# Substitutions in a minibinder against a Paenibacillus GAF domain-containing protein

The target was a GAF domain-containing protein from Paenibacillus.

Target sequence: MNDLLPEVKSELDSLRALISCDVAALAWIHSAHNFFRWRYISGNRNDRYRRISFKPGYGLSGMAVRLGRSVETNPLLGDTYRLRQDSALMLAEQLHSAFVAPIFGADNIPKGVVLVGQRNTYSFVPHDTALVEQTARRLGALKFNLS

Starting binder sequence: GTVVISLKELNKLSKLLDKKNKKEIEKRKEKAAKLLYKIVKKYSDVEEEALYKSIVKFYKESGGEDGAEVIFDVLEENDIPYYIHDGGEDEDED

Backbone model:
């Protein structure tokens, strides 16, 4: 069986605990590979994440995929306020800050993202964002297909 | 069937129901009901008046300051299966 959901669960639950954030979530490429779906979330208040998808370049997480690097909401709401409004997951989980790291497979093709978020205005510190990026790299190294 | 709601549509509805904006609240609720009805009418038997009543209820009851929570509560209370997709706009129909 190629179901790696227990590994995903373990990684995200641990990340959330380590950085003490409100949520940690994974979105993964859909089999048609033209959009991403949220496949797992730790700390969610509801199951709305199951109903959310995005394409590269759209919203906070789509920008992480398009740019190939981590993005985050800015505590100076003016610069990043539009990006928060461009994230259905942040709306669904009442998040006010987020940091998103892209997941790449061995072929350097985007496979997904890891998002961490808080329900208040918050600035993630470099130690925490490094942990998010390390988690994304470990998930990218796994050979799995989330559908 | 399942209604597909764009993030643009969700944000438009959310702005209409933003609790920080104190102007023309009742008119904005009516506009939100009309817009939501246009989005869901091909996929649900719910009537616009029922959506309006749900919006009025959840505007009062939903937590948070974003109007999106009101919209999620309305969709879920009325058993409207939905999906949010952020990948561009659907073409408008006249």
């Amino acid at each position: 069986m190629n179901d790696l959901l227990p590994e995903v669960k373990s990684e995200l639950d641990s990340l959330r605990a380590l950085i003490s954030c409100d949520v940690a979530a994974l979105a993964w490429i859909h089999s048609a590979h033209n959009f991403f779906r949220w496949r797992y979330i730790s700390g969610n208040r509801n199951d709305r994440y199951r109903r959310i998808s995005f394409k590269p370049g759209y919203g906070l997480s789509g920008m992480a995929v398009r740019l190939g690097r981590s993005v985050e909401t800015n505590p100076l709401l003016g610069d990043t306020y539009r990006l928060r409004q461009d994230s259905a997951l942040m709306l669904a989980e009442q998040l006010h800050s987020a940091f998103v790291a892209p997941i790449f497979g061995a072929d350097n093709i985007p496979k997904g993202v890891v998002l961490v978020g808080q329900r208040n205005t918050y600035s993630f510190v470099p130690h925490d964002t490094a942990l998010v990026e390390q988690t994304a790299r470990r998930l990218g190294a796994l050979k799995f297909n989330l559908s | 069937g399942t209604v597909v709601i764009s993030l643009k549509e969700l944000n438009k509805l959310s702005k209409l129901l933003d609790k920080k904006n104190k102007k023309e609240i009742e008119k904005r609720k009516e506009k939100a009901a009309k817009l939501l009805y246009k989005i869901v009418k091909k996929y649900s038997d719910v009537e616009e008046e029922a959506l309006y009543k749900s919006i009025v209820k959840f505007y009062k009851e939903s937590g948070g300051e974003d109007g999106a929570e009101v919209i999620f509560d309305v969709l879920e209370e009325n058993d409207i299966p939905y999906y949010i997709h952020d990948g561009g706009e659907d073409e408008d129909e006249d």

All structures and outcomes described here were predicted by computation, and none was measured in an experiment.

## The binder's helices and pairing strand

Step 1 introduced D66Y+E69R into the starting design, the first incumbent. In the prediction, the variant seemed to bind far less strongly and was dropped. Binder Asp66 had formed a salt bridge with target Arg84, which Tyr66 replaced with a hydrogen bond and packing against target Tyr81 and Arg84. Binder Glu69 had paired with target Arg48 and hydrogen-bonded to target Gln94, whereas Arg69 only grazed Gln94. Removing both acids and adding a positive charge near these arginines probably made the electrostatics unfavorable.

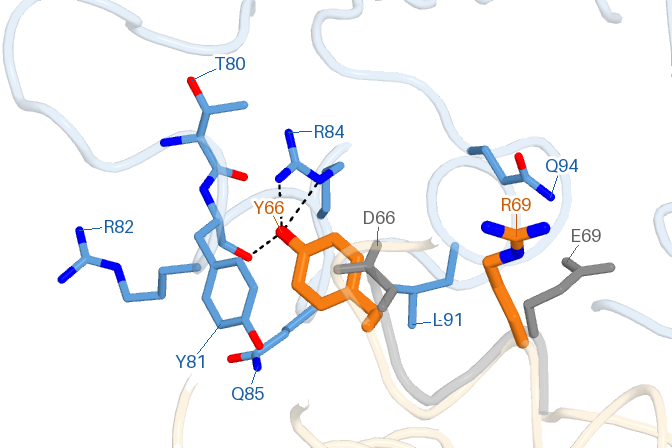
D66Y+E69R near target Tyr81, Arg84 and Gln94, with old side chains in gray, new ones in orange and target residues in blue. In every panel, a dashed line is a polar contact in that particular model; a bond that most other predictions lack is treated as absent in the text.

Step 2 tried L10H+G87A. The variant was expected to show much weaker binding than the incumbent and was discarded. In the binder's first helix, Leu10 had rested against target Leu91, which His10 hardly reached. In a binder loop, Ala87 made firmer contact with target Lys55 than glycine had. Losing the hydrophobic leucine pairing was a plausible cause, although the loop may also have needed glycine's flexibility.

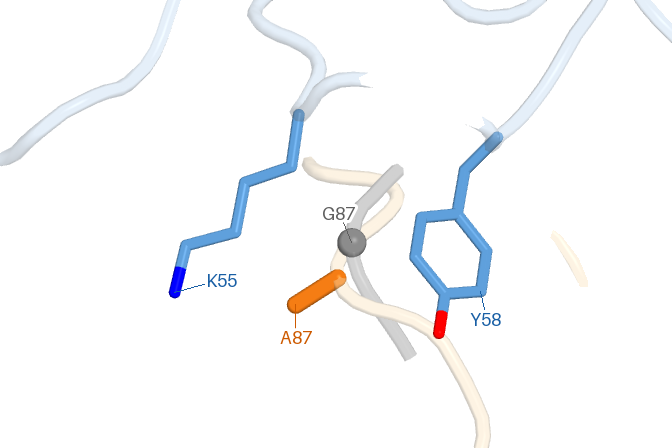
G87A beside target Lys55 and Tyr58.

Step 3 made Y82E+I84Q, and due to this pair the predicted interaction was severely undermined. In the incumbent's second strand, Tyr82 lay against target Arg51, while binder Ile84 formed backbone hydrogen bonds with target Arg51 and Ser53 and touched target Ala88. The variant could not be placed reliably on the target, so its contacts were unknown. The polar replacements may have removed packing that held the strand in position. Neither was kept.

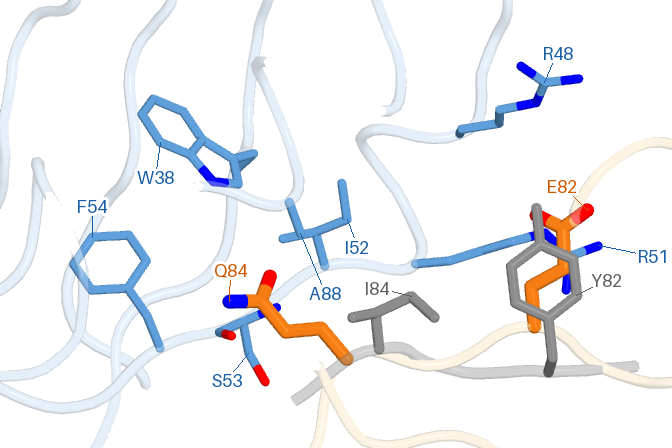
Y82E+I84Q laid onto the earlier design's pose, near target Arg51, Ile52, Ser53 and Ala88.

Step 4 tested L7R+D66E. The modelled variant seemed to bind less strongly than the incumbent and was set aside. Binder Leu7 had touched target Asp86 and Ala88; Arg7 gained a salt bridge to that aspartate but lost the alanine. Binder Glu66 preserved the bridge to target Arg84, and binder Ile84 picked up target Ile52. The new ion pair may not have repaid the loss of close packing, though the longer acid at position 66 could also have contributed.

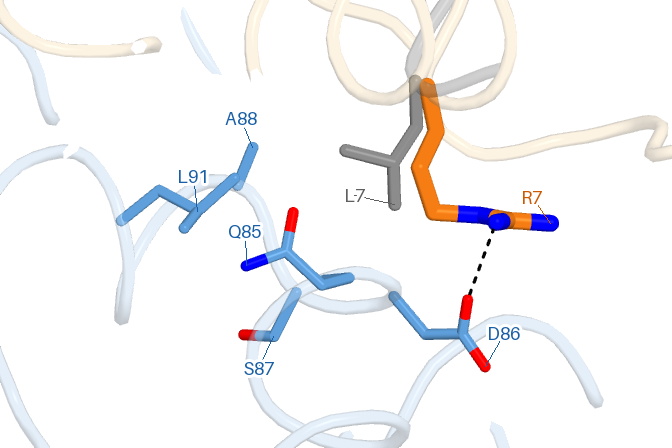
L7R beside target Gln85, Asp86, Ser87 and Ala88.

Step 5 introduced E69T+H85M, for which binding was expected to be on par with the incumbent. Binder Thr69 lost the bridge to target Arg48 and only brushed target Gln94. On the binder's strand, Met85 gave up histidine's hydrogen bond to target Ser53 but spread across target Phe35, Ser53, Phe54 and Lys55. Neighboring strand residues gained contacts, while binder Asn11 and Asp66 lost their links to target Gln85 and Arg84, respectively. Gains and losses may have cancelled, and the incumbent stayed.

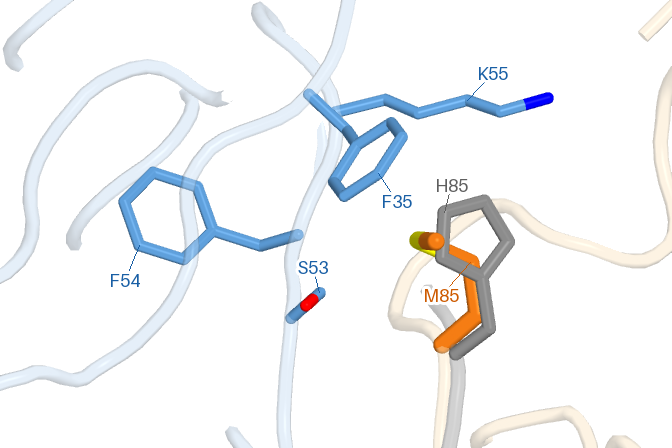
H85M among target Phe35, Ser53, Phe54 and Lys55.

Step 6 made F72Q+Y83E, which greatly undermined the computed interaction and was rejected. In the binder's fourth helix, Phe72 had covered target Arg48, Leu91 and Ala92, of which Gln72 retained only Arg48. Binder Glu83 exchanged tyrosine's packing against target Arg37 and Arg51 for a salt bridge to Arg37, and binder Glu76 gained a bridge to Arg51. The added charge pairs apparently could not replace the aromatic packing, perhaps especially that over the target's hydrophobic Leu91 and Ala92.

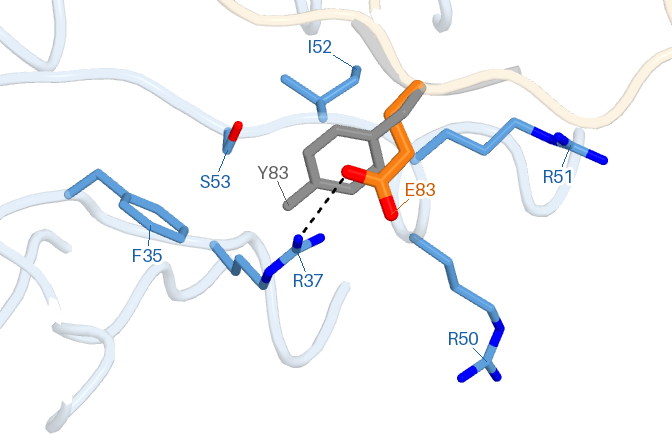
Y83E near target Arg37, Arg51, Ile52 and Ser53.

## Around target Ala88 and the flanking arginines

Step 7 tested L7Q+G88P. The variant seemed, by prediction, to bind more strongly, and it became the incumbent. Binder Gln7 kept leucine's contacts with target Asp86 and Ala88, added target Ser87, and hydrogen-bonded to the backbone of target Gln85 and Ala88. In the loop after the binder's strand, Pro88 settled against target Lys55 and Tyr58, where glycine had only skimmed Tyr58. Binder Leu10, Asn11 and Ser14 gained contacts too. Glutamine's amide may have anchored the first helix while proline stiffened the loop, but their contributions were not separated.

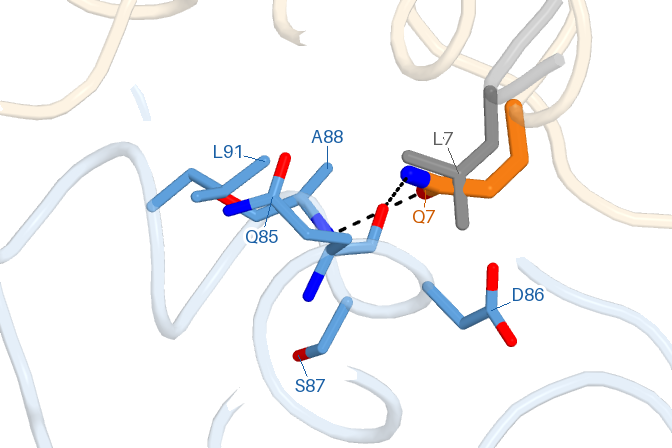
L7Q beside target Gln85, Asp86, Ser87 and Ala88.

Step 8 added L13M+D66T to this design. Binding was expected to match the incumbent's, and the pair was not retained. Binder position 13 had no lasting target contact with either side chain. Binder Thr66 still touched target Leu91 but lost aspartate's salt bridge to target Arg84. As in step 5, that bridge appeared dispensable.

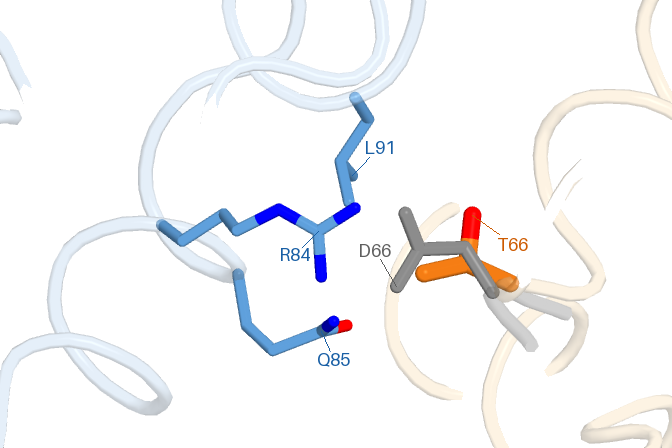
D66T near target Arg84, Gln85 and Leu91.

Step 9 made E69D+D86E, which left the predicted interaction essentially undisturbed. The shorter binder Asp69 kept the hydrogen bond to target Gln94 but lost the bridge to target Arg48. Binder Glu86 preserved backbone pairing with target Ser53 and Lys55, and traded contact with target Tyr58 for contact with Ser87 and a hydrogen bond to the Ala88 backbone. This looked like an even exchange around an intact strand, and the incumbent remained.

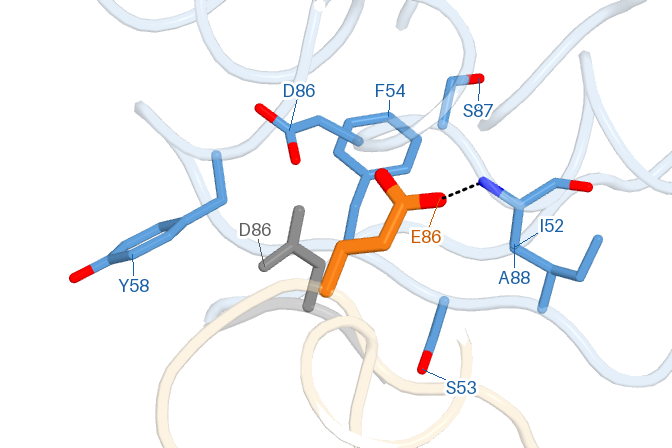
Binder substitution D86E among target Ser53, Phe54, Tyr58, Ser87 and Ala88.

Step 10 tried P81D+D86E. The modelled variant seemed to bind about as strongly as the incumbent and was not adopted. In the loop before the binder's strand, Asp81 formed a salt bridge with target Arg51, which proline had scarcely met. Binder Glu86 again reached the backbone of target Ala88, while the first helix lost some packing. The new bridge brought no evident net benefit, possibly because water competes well for surface charges.

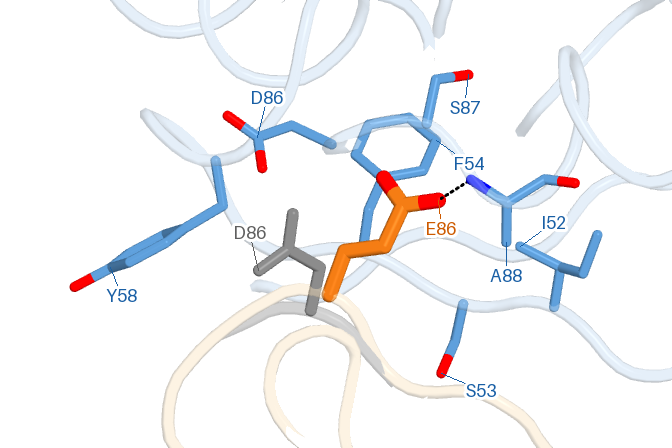
Binder substitution D86E near target Phe54, Tyr58 and Ala88.

Step 11 introduced E61K+E69D, with binding expected to be level with the incumbent's. Binder position 61, in the third helix, made no persistent target contact before or after its charge was reversed. This time binder Asp69 held both the bridge to target Arg48 and the hydrogen bond to target Gln94. The unchanged contacts fitted the outcome, and the incumbent was kept.

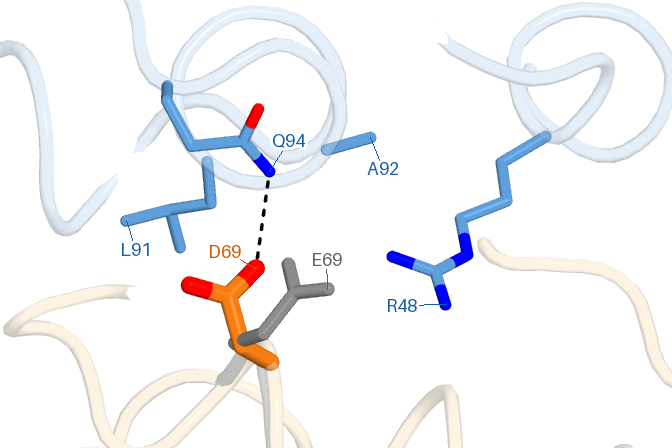
E69D near target Arg48, Leu91, Ala92 and Gln94.

Step 12 made L10F+I84Y. Due to these substitutions, the computed interaction was sharply undermined, and both were dropped. Binder Phe10 still met target Leu91 but lost leucine's contact with target Ala88. Binder Tyr84 retained the strand's backbone bonds and its own contact with Ala88. Nearby, binder Gln7 lost its hydrogen bonds to the target backbone. The larger rings may have crowded the space around the small alanine and shifted the first helix, though neither ring was tested alone.

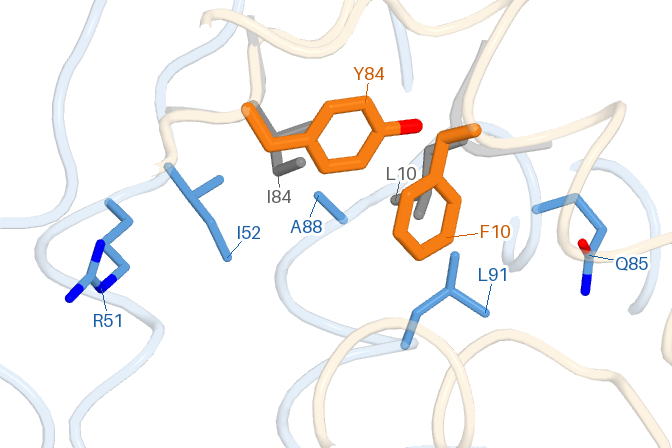
L10F+I84Y around target Arg51, Ile52, Ala88 and Leu91.

## The target's Tyr81 helix and strand edge

Step 13 tested N11S+K15E. In the prediction, the variant seemed to bind more strongly than the incumbent, which it replaced. Binder Asn11 had leaned against target Gln85 and hydrogen-bonded to target Asp86; the smaller Ser11 kept that bond and added one to the Gln85 backbone. Binder Lys15 had lacked a stable partner on the target, whereas Glu15 lay against target Tyr81 and formed a salt bridge with target Arg82. A closer polar fit and a complementary charge were both plausible contributors.

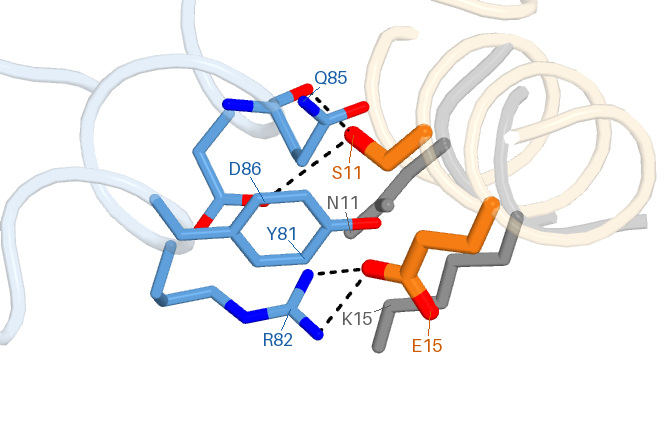
N11S+K15E facing target Tyr81, Arg82, Gln85 and Asp86.

Step 14 applied E76D+D86R to the new incumbent. The variant was expected to show weaker binding and was discarded. Binder Asp76 maintained the bridge to target Arg48. Binder Arg86 kept the strand contacts and added a salt bridge to the target's own Asp86. However, binder Ser11 lost its bond to that aspartate, binder Glu15 its bridge to target Arg82, and binder Asp18 its bond to target Tyr81. The arginine may have competed for the aspartate and loosened the first helix's polar network.

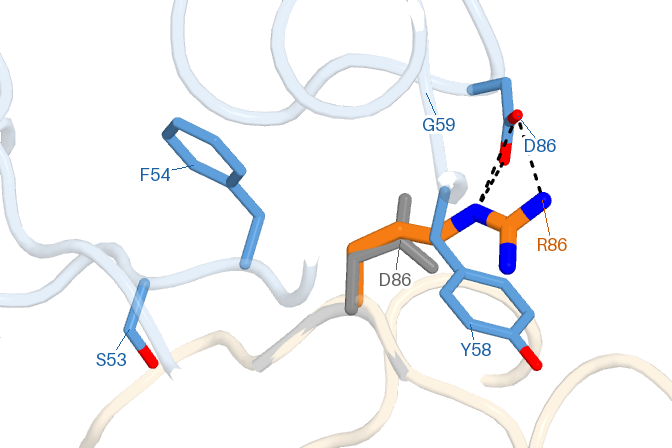
Binder substitution D86R near target Phe54, Tyr58 and Asp86.

Step 15 made S11H+Y82W, which undermined the predicted interaction and was not carried forward. Binder His11 touched target Gln85 but made none of serine's hydrogen bonds. Binder Trp82 preserved tyrosine's contacts with target Arg51 and also reached target Arg48. Elsewhere, the losses included the bridge from binder Glu15 to target Arg82. Histidine was perhaps too bulky for the close approach that serine allowed, although an effect of tryptophan could not be excluded.

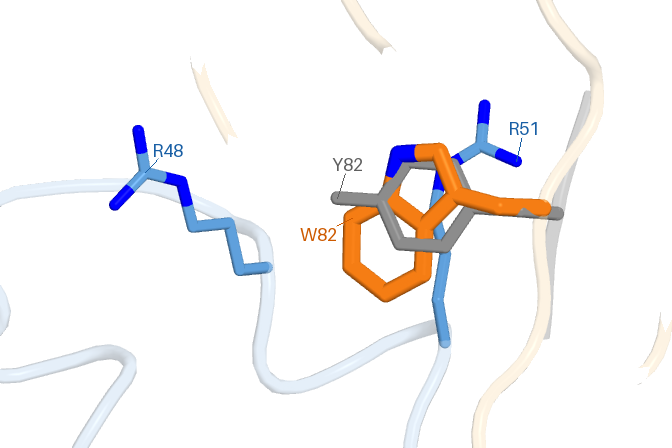
Y82W beside target Arg48 and Arg51.

Step 16 tried E69D+Y83T. The modelled variant seemed to bind about as strongly as the incumbent, which stayed. Binder Asp69 held target Gln94 but released target Arg48. Binder Tyr83 had hydrogen-bonded to target Arg37 and lain along target Arg51, Ile52 and Ser53, while Thr83 made only faint contact with Arg51. The contacts did not explain why these losses cost so little. The tolerance did suggest that the drop in step 6 arose from F72Q or the charge of Glu83, more than from removing tyrosine.

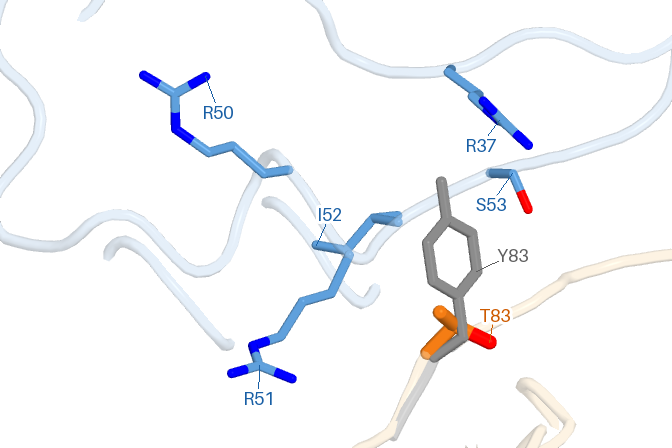
Y83T near target Arg37, Arg51, Ile52 and Ser53.

Step 17 introduced Y59H+D86E. Binding was expected to be on par with the incumbent, and the pair was not kept. Neither side chain at binder position 59, in the third helix, engaged the target consistently. Binder Glu86 once more gave up target Tyr58 for the backbone of target Ala88 while preserving strand pairing, so either acid appeared acceptable there.

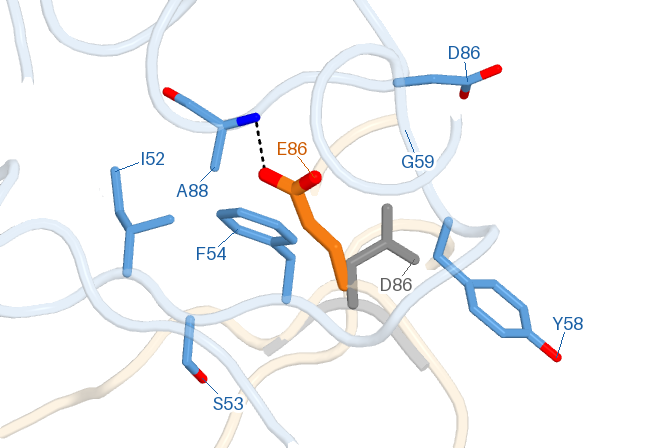
Binder substitution D86E beside target Ser53, Phe54, Tyr58 and Ala88.

## The whole interface

The best design was the incumbent from step 13, carrying L7Q+N11S+K15E+G88P. It was predicted to bind more strongly than the starting design, and its interface was modelled with confidence.

Final binder sequence: GTVVISQKELSKLSELLDKKNKKEIEKRKEKAAKLLYKIVKKYSDVEEEALYKSIVKFYKESGGEDGAEVIFDVLEENDIPYYIHDGPEDEDED

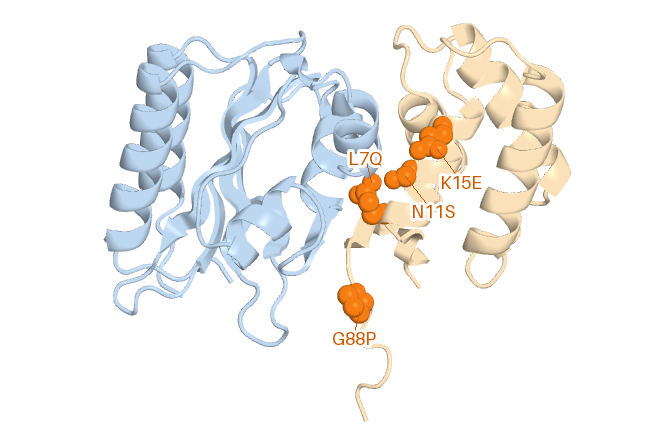
The final complex, with the target in pale blue, the binder in pale orange and the side chains of L7Q+N11S+K15E+G88P as orange spheres.

Because substitutions always came in pairs, preferences at single positions remained inferences. The predictions favored a binder strand, from Tyr82 to Asp86, bonded through its backbone to target Arg51, Ser53 and Lys55. Beside it, binder Leu10, Ala68, Phe72 and Ile84 covered the hydrophobic patch formed by target Ala88, Leu91 and Ala92. Along the binder's first helix, the favored side chains were glutamine at 7 to reach the target backbone, a small hydrogen-bonding serine at 11, and glutamate at 15 facing target Arg82. Proline at binder position 88 appeared to suit target Tyr58.

Binder acids at 66, 69, 73 and 76 complemented target Arg84 and Arg48, although threonine was tolerated at 66 or 69. The binder also accepted threonine at 83, methionine at 85 and glutamate at 86. The predictions disfavored variants with polar replacements at binder positions 10, 72, 82 or 84, bulkier rings at 10, 11, 66, 82 or 84, or arginine at 7, 69 or 86. Above all, they favored adding polar contacts while preserving the hydrophobic center, the strand pairing and the first helix's hydrogen bonds.